A binder for this site has to grip a helical surface on which acidic side chains and polar amides are interspersed with a few hydrophobic ones. Covering such a surface strips water from charged groups, which then need new partners. The target is D67c9873-148d-4e96-a617-e37e28981b5f-CDS, a protein from sordariomyceta, or possibly one domain of it, and the binder is a nanobody. Nothing here was measured: the structures and all effects on binding are a model's predictions.

Target sequence: MSNKITNARIAELQRLMDRKDELRTTIQEKQDAMQRIVDTMNEEAQTLTSSSAKAVMAARGKVSSTLSYQDEVDSYEIAIARLEELYAEVEAELKGLQELMEPQDST

Starting nanobody: QVQLQESGGGLVQAGGSLRLSCAASGSGVSKYQGGWYRQAPGKQREFVAISQIINTFYAGSVKGRFTISRDNAKNTVYLQMNSLEPEDTAVYYCNVVKSEQRYWGQGTQVTVSA

Predicted complex (target, then binder):
Amino acid sequence: MSNKITNARIAELQRLMDRKDELRTTIQEKQDAMQRIVDTMNEEAQTLTSSSAKAVMAARGKVSSTLSYQDEVDSYEIAIARLEELYAEVEAELKGLQELMEPQDST
Amino acid sequence: QVQLQESGGGLVQAGGSLRLSCAASGSGVSKYQGGWYRQAPGKQREFVAISQIINTFYAGSVKGRFTISRDNAKNTVYLQMNSLEPEDTAVYYCNVVKSEQRYWGQGTQVTVSA
Repeated sequence: MSNKITNARIAELQRLMDRKDELRTTIQEKQDAMQRIVDTMNEEAQTLTSSSAKAVMAARGKVSSTLSYQDEVDSYEIAIARLEELYAEVEAELKGLQELMEPQDST
Repeated sequence: QVQLQESGGGLVQAGGSLRLSCAASGSGVSKYQGGWYRQAPGKQREFVAISQIINTFYAGSVKGRFTISRDNAKNTVYLQMNSLEPEDTAVYYCNVVKSEQRYWGQGTQVTVSA
């Protein structure tokens, strides 16, 4: 088999694996950011649940921030869903290429 | 176009359990990326559980008591609600995100009596 053909197929596998890793990293970063927002919302909700009238008035700005946080959670959900769709497409392409190739020079 | 059909809502006593289901149908539906939201009278909509391929998010008020799960063969998402409290009383909505569009179910009422 020509080294150029084998090297081209190995390079394509590496490109797909790199793309998959990039997507996973981006998804993880957004999931971590989303988790921080969720944690903040939960902490603020506990404060409101246990609070006096003064805490409720102070949390009105926090309630506005909590509504903003809810919009951010919604936006992260949509963005992550799109990235997960892309990840699934890359994973399917990678699997298809691996099945077409003999597993002798996997990278 | 995604259509969502919810079931499993109802009246239950505090401490009880309910299982909500959300069946998805329509063009292009192959995997669920979505979740459950709720809205009580006079309150803002809040997320309850969000299911992603490798991660799941819960509101703190339900963590440990509610479990989101899915059956991809049936295109159905479930919300198992245990140890229900009166504060869980709300209309529960499922949603699906597909191709950057969010689709909602009709909502199902959950009422938890003391």

Residues are numbered sequentially along each chain, not by an antibody scheme. At the start, the nanobody's CDR2 lies against target Q31, M34, Q35 and E84, while CDR3 and part of the framework meet a stretch that includes target D74 and E77. Each trial mutates the parent sequence, meaning the best nanobody so far, and is compared with it.

The first trial, I53F in CDR2, makes the nanobody more likely to bind, by the model. The isoleucine touches only target E84, through packing and a backbone hydrogen bond. Phenylalanine keeps both and also reaches target R24, I27 and Y87, so the gain plausibly comes from covering more nonpolar surface. Nearby, binder Q33 gains a hydrogen bond to target E77, and binder Q52 loses one to target Q31. I53F enters the parent sequence.

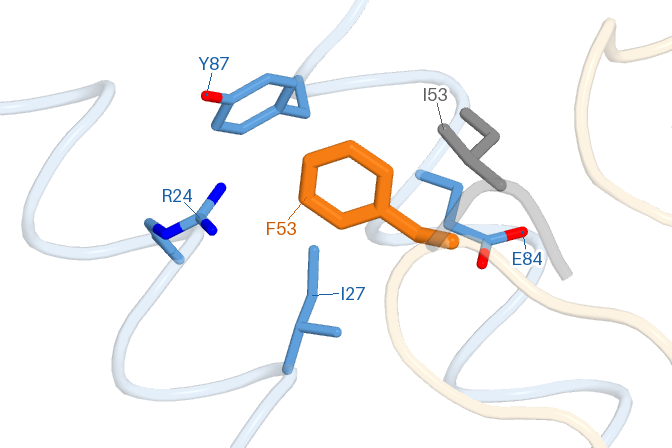
I53F beside target R24, I27, E84 and Y87, with the old side chain in gray, the new one in orange and target residues in blue. Each close-up shows one of several predicted models, with close polar atoms joined by dashes; the text follows the consensus of the predictions, so the two can differ.

With F53H/S99G, the model rates binding less likely. The smaller, more polar histidine packs only against target E84, giving up R24, I27 and Y87. In CDR3, glycine preserves the serine's backbone hydrogen bond to target E85. The visible loss is therefore at 53, although a more flexible CDR3 could contribute.

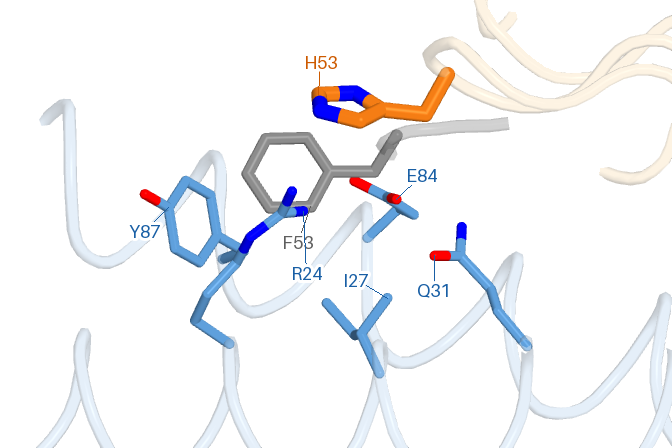
F53H with target R24, I27, Q31, E84 and Y87.

F53W/R102T is far less likely to bind in the prediction. The model cannot place this variant reliably, so there are no new contacts to read. In the parent sequence, R102 of CDR3 forms a salt bridge with target E77, packs against target D74 and hydrogen-bonds to its backbone. Threonine has neither that charge nor that reach, but the bulkier tryptophan at 53 may also be responsible.

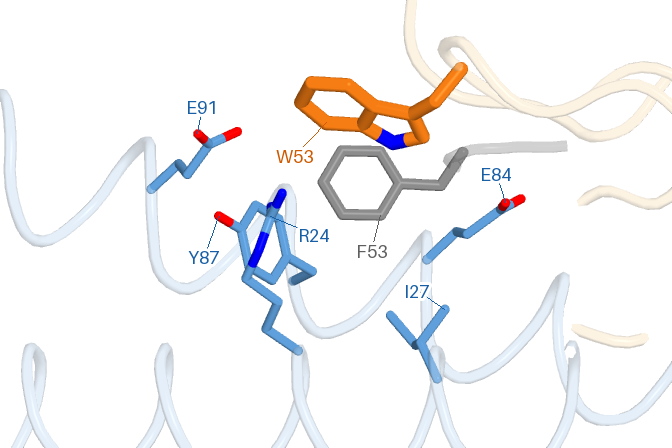
F53W laid onto the earlier design's pose, with target R24, I27, E84, Y87 and E91.

Next comes N55Y/R102D, which also makes predicted binding far less likely. Again no dependable pose emerges. Tyrosine replaces a small CDR2 residue that touches and hydrogen-bonds to target Q31, while aspartate would put a negative charge beside target D74 and E77. Crowding and repulsion are both plausible, and this trial cannot separate them.

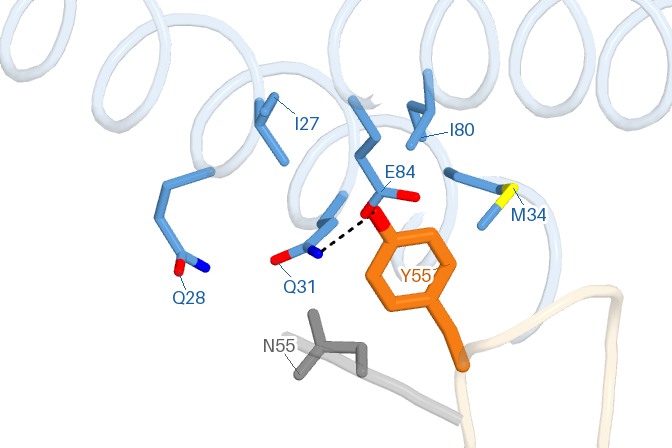
N55Y with target I27, Q28, Q31, M34, I80 and E84.

F57W/R102K leaves the nanobody less likely to bind, according to the model. In CDR2, tryptophan keeps the phenylalanine's packing against target M34, Q35 and V38 and adds a hydrogen bond to Q35, but leaves Q31. Lysine forms salt bridges with both target D74 and E77. Meanwhile binder F53 loses its backbone bond to target E84 and its contact with Y87, which suggests that CDR2 shifts at a cost the new polar contacts do not repay.

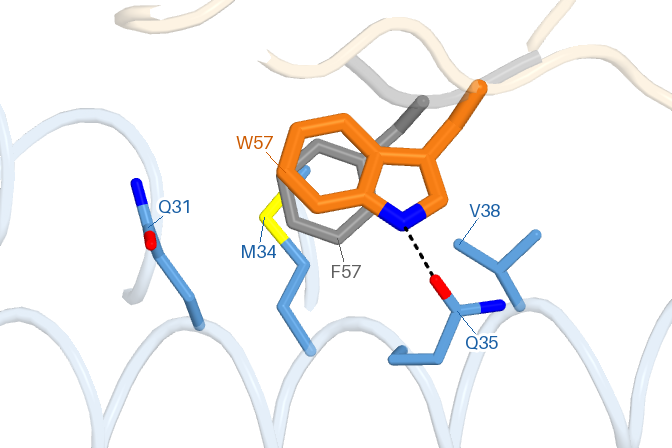
F57W with target Q31, M34, Q35 and V38.

For I54L, the modelled likelihood of binding is about the same. The isoleucine in CDR2 only grazes target R24, Q28 and Q31, and the leucine makes no consistent contact, so little is gained or lost. The parent sequence keeps I54.

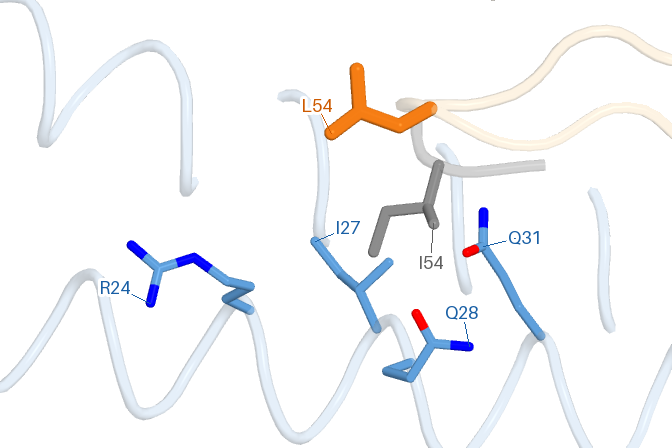
I54L with target R24, I27, Q28 and Q31.

After I50W, the model finds binding far less likely. The isoleucine, also in CDR2, rests against target M34 and E77, whereas the tryptophan variant has no trustworthy pose. A large, rigid ring system probably cannot fit at this central position.

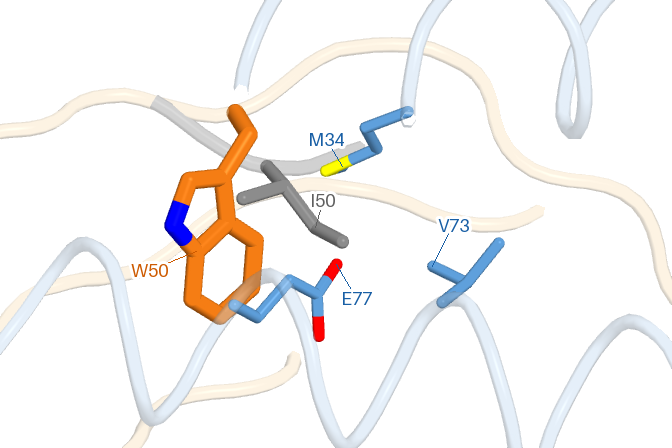
I50W with target M34, V73 and E77.

I54L/R102Y is likewise far less likely to bind, by the model, and its placement is uncertain. Because I54L alone changes little, suspicion falls on the tyrosine, which cannot replace the arginine's salt bridge to target E77. All three variants lacking a positive charge at 102 thus lose a reliable pose, though each carries a second mutation.

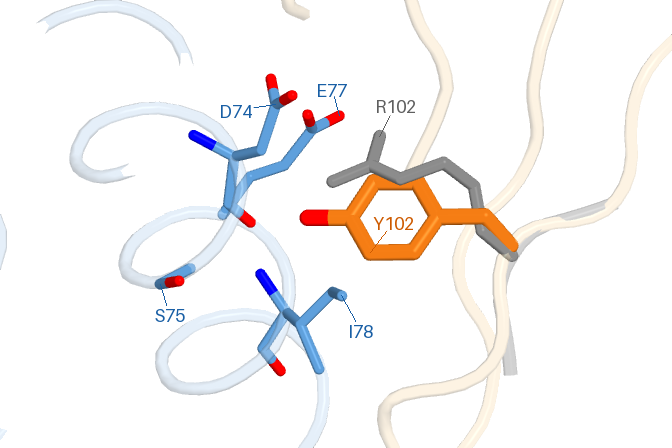
R102Y laid onto the earlier design's pose, with target D74, S75, E77 and I78.

The pair I54L/N55G makes binding more likely in the model's estimate. Leucine now lies against target R24, I27, Q28 and Q31 and forms a backbone hydrogen bond to Q31. Glycine gives up the asparagine's hydrogen bond and only brushes Q31. Since leucine makes none of these contacts beside N55, glycine appears to supply the room or backbone freedom that lets it settle onto the helix. Both mutations join the parent sequence.

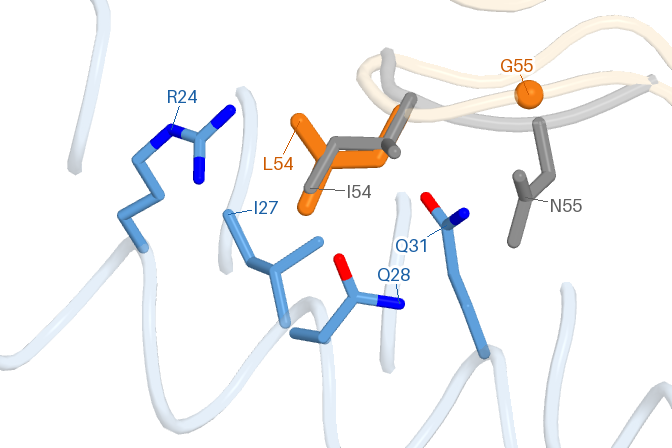
I54L/N55G with target R24, I27, Q28 and Q31.

Under L54I/G55V, predicted binding becomes far less likely. Valine touches target Q31, but isoleucine keeps none of the leucine's steady contacts, and binder Y32 in CDR1 loses a hydrogen bond to target E91. Both new residues branch at the beta carbon, which restricts the backbone and may prevent the loop shape that glycine allows.

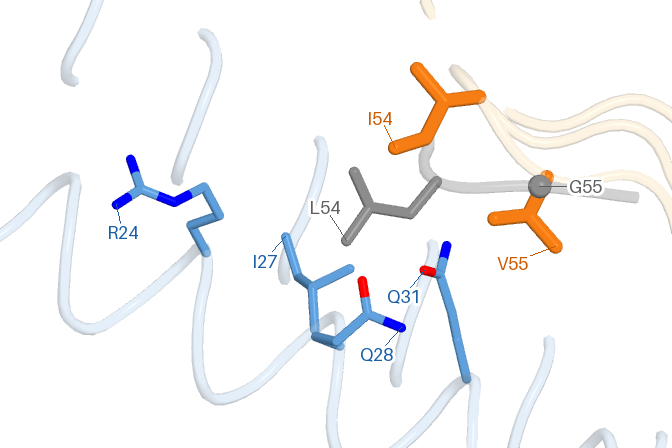
L54I/G55V with target R24, I27, Q28 and Q31.

The model scores L54M/F57W as less likely to bind. Methionine touches target I27 and Y87 but abandons R24, Q28 and Q31, including the backbone bond. Tryptophan keeps the packing at 57 and again bonds to target Q35, while binder Y32 loses target E84 and E91. The rearrangement around 54 is a plausible cause, though F57W now appears in two unfavorable pairs.

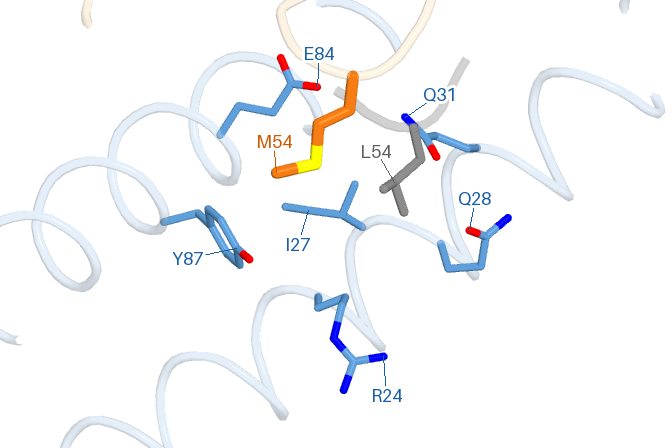
L54M with target R24, I27, Q28, Q31, E84 and Y87.

Q52W yields a nanobody that is far less likely to bind, by the model. The glutamine in CDR2 packs against target I80, and tryptophan extends this to Q31, M34 and E84. However, binder Y32 loses target E84 and E91, and framework F47 loses target Q70. The ring may be wedging its way in at the expense of the surrounding fit, so more local contact need not mean a better interface.

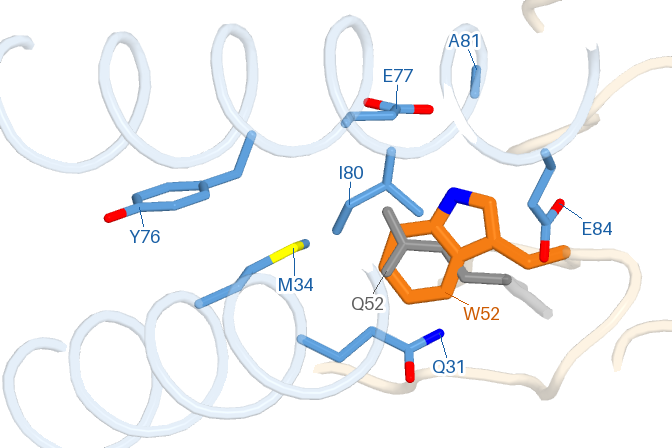
Q52W with target Q31, M34, Y76, E77, I80, A81 and E84.

With I50L, the prediction is that binding is less likely. Leucine touches the same target residues as isoleucine, M34 and E77. Elsewhere, binder Q52 gains a hydrogen bond to target Q31 and binder R102 loses contact with target I78. These small changes do not clearly explain the result.

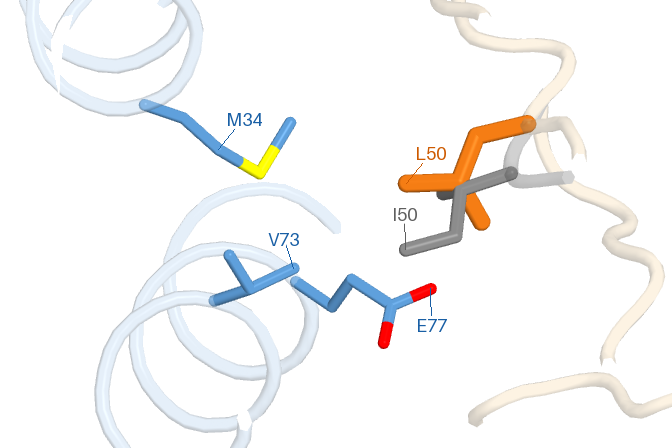
I50L with target M34, V73 and E77.

Q33K, in CDR1, makes the nanobody far less likely to bind in the model. Glutamine hydrogen-bonds to target E77, while lysine forms a salt bridge with target E85 instead. Binder Y32, F53 and L54 lose contacts with target E91, I27 and Q28, respectively. A positive charge seems to need the right position even on an acidic surface, and this one may pull the loops out of place.

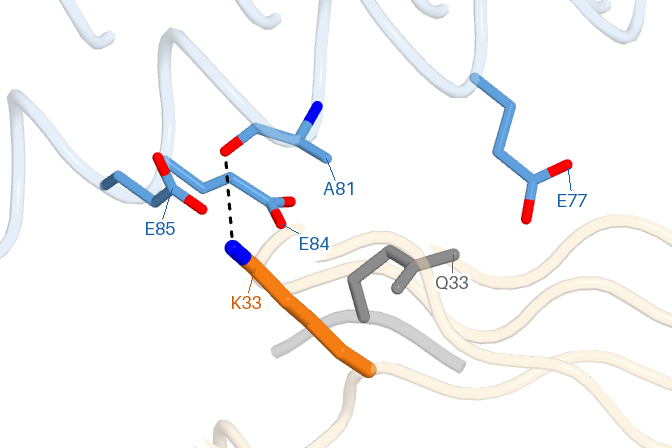
Q33K with target E77, A81, E84 and E85.

By the model, F53L/R102K is more likely to bind. Leucine lets go of target I27 but keeps the packing against E84 and Y87 and the backbone bond to E84. Lysine retains the salt bridges that arginine makes in this parent sequence to target D74 and E77, along with contact with I78, but loses the bond to D74's backbone. In CDR3, binder N95 gains a hydrogen bond to target E77 and binder V97 packs against it. Closer seating around E77 may explain the gain, but neither mutation can be credited alone. Both are carried forward.

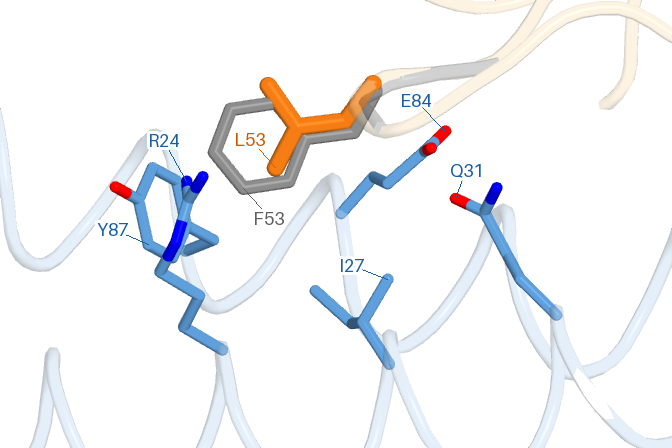
F53L with target R24, I27, Q31, E84 and Y87.

F57L/E100D comes out less likely to bind, the model predicts. Leucine meets the same target residues as phenylalanine, Q31, M34 and Q35. In CDR3, aspartate keeps contact with target I78 and trades packing against R82 for a salt bridge. Binder Y32 loses its bond to target E91, binder F47 leaves target M41, and the bond from binder Q33 moves to the backbone of target E77. The two smaller side chains may subtly reseat the nanobody, but their effects cannot be separated.

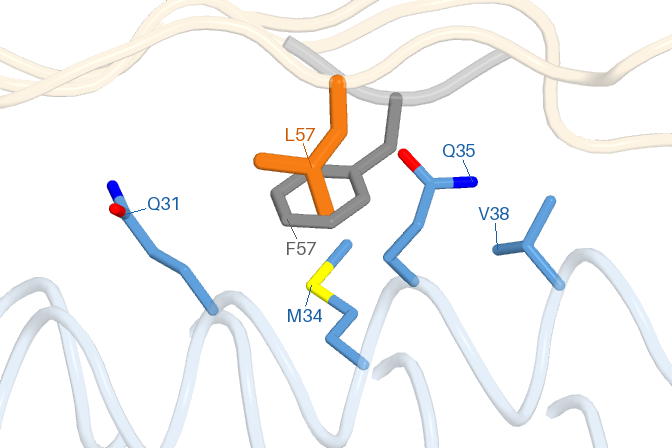
F57L with target Q31, M34, Q35 and V38.

The best design is therefore the one from the F53L/R102K trial, which differs from the start by I53L/I54L/N55G/R102K. The model places it confidently and rates it far more likely to bind than the starting nanobody.

Final nanobody: QVQLQESGGGLVQAGGSLRLSCAASGSGVSKYQGGWYRQAPGKQREFVAISQLLGTFYAGSVKGRFTISRDNAKNTVYLQMNSLEPEDTAVYYCNVVKSEQKYWGQGTQVTVSA

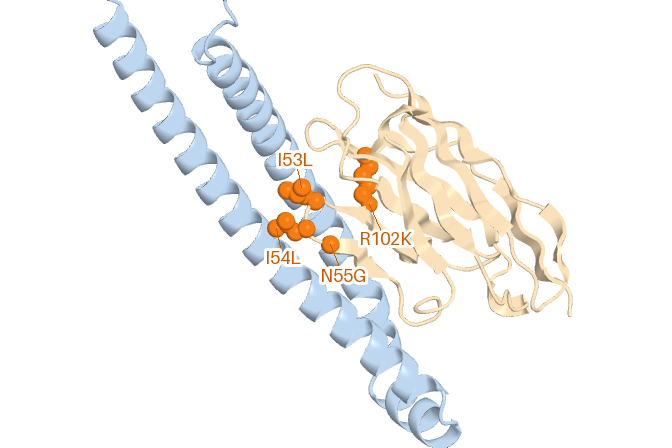
The whole final complex, with the target in pale blue, the binder in pale orange and the side chains that differ from the start as orange spheres.

On this target, the predictions favor a binder that surrounds the acidic residues with well-placed partners. That means lysine or arginine at binder position 102 facing target D74 and E77, with binder Q33, Y37 and N95 hydrogen-bonding to E77. Binder K31 and Y32 engage target E91, and the Y32 bond is missing from several of the less favored variants.

In CDR2, the predictions favor leucine or phenylalanine at 53 against target E84 and Y87, and leucine at 54, paired with glycine at 55, against target R24, I27, Q28 and Q31. Binder I50, Q52 and F57 are best left as they are, and framework F47 adds hydrophobic cover for target V38, M41 and V73. The predictions argue against tryptophan at 50 or 52, leucine at 50 and lysine at 33. On the weaker evidence of paired mutations, they also argue against large or branched residues at 55, histidine or tryptophan at 53, replacing F57 and removing the positive charge at 102.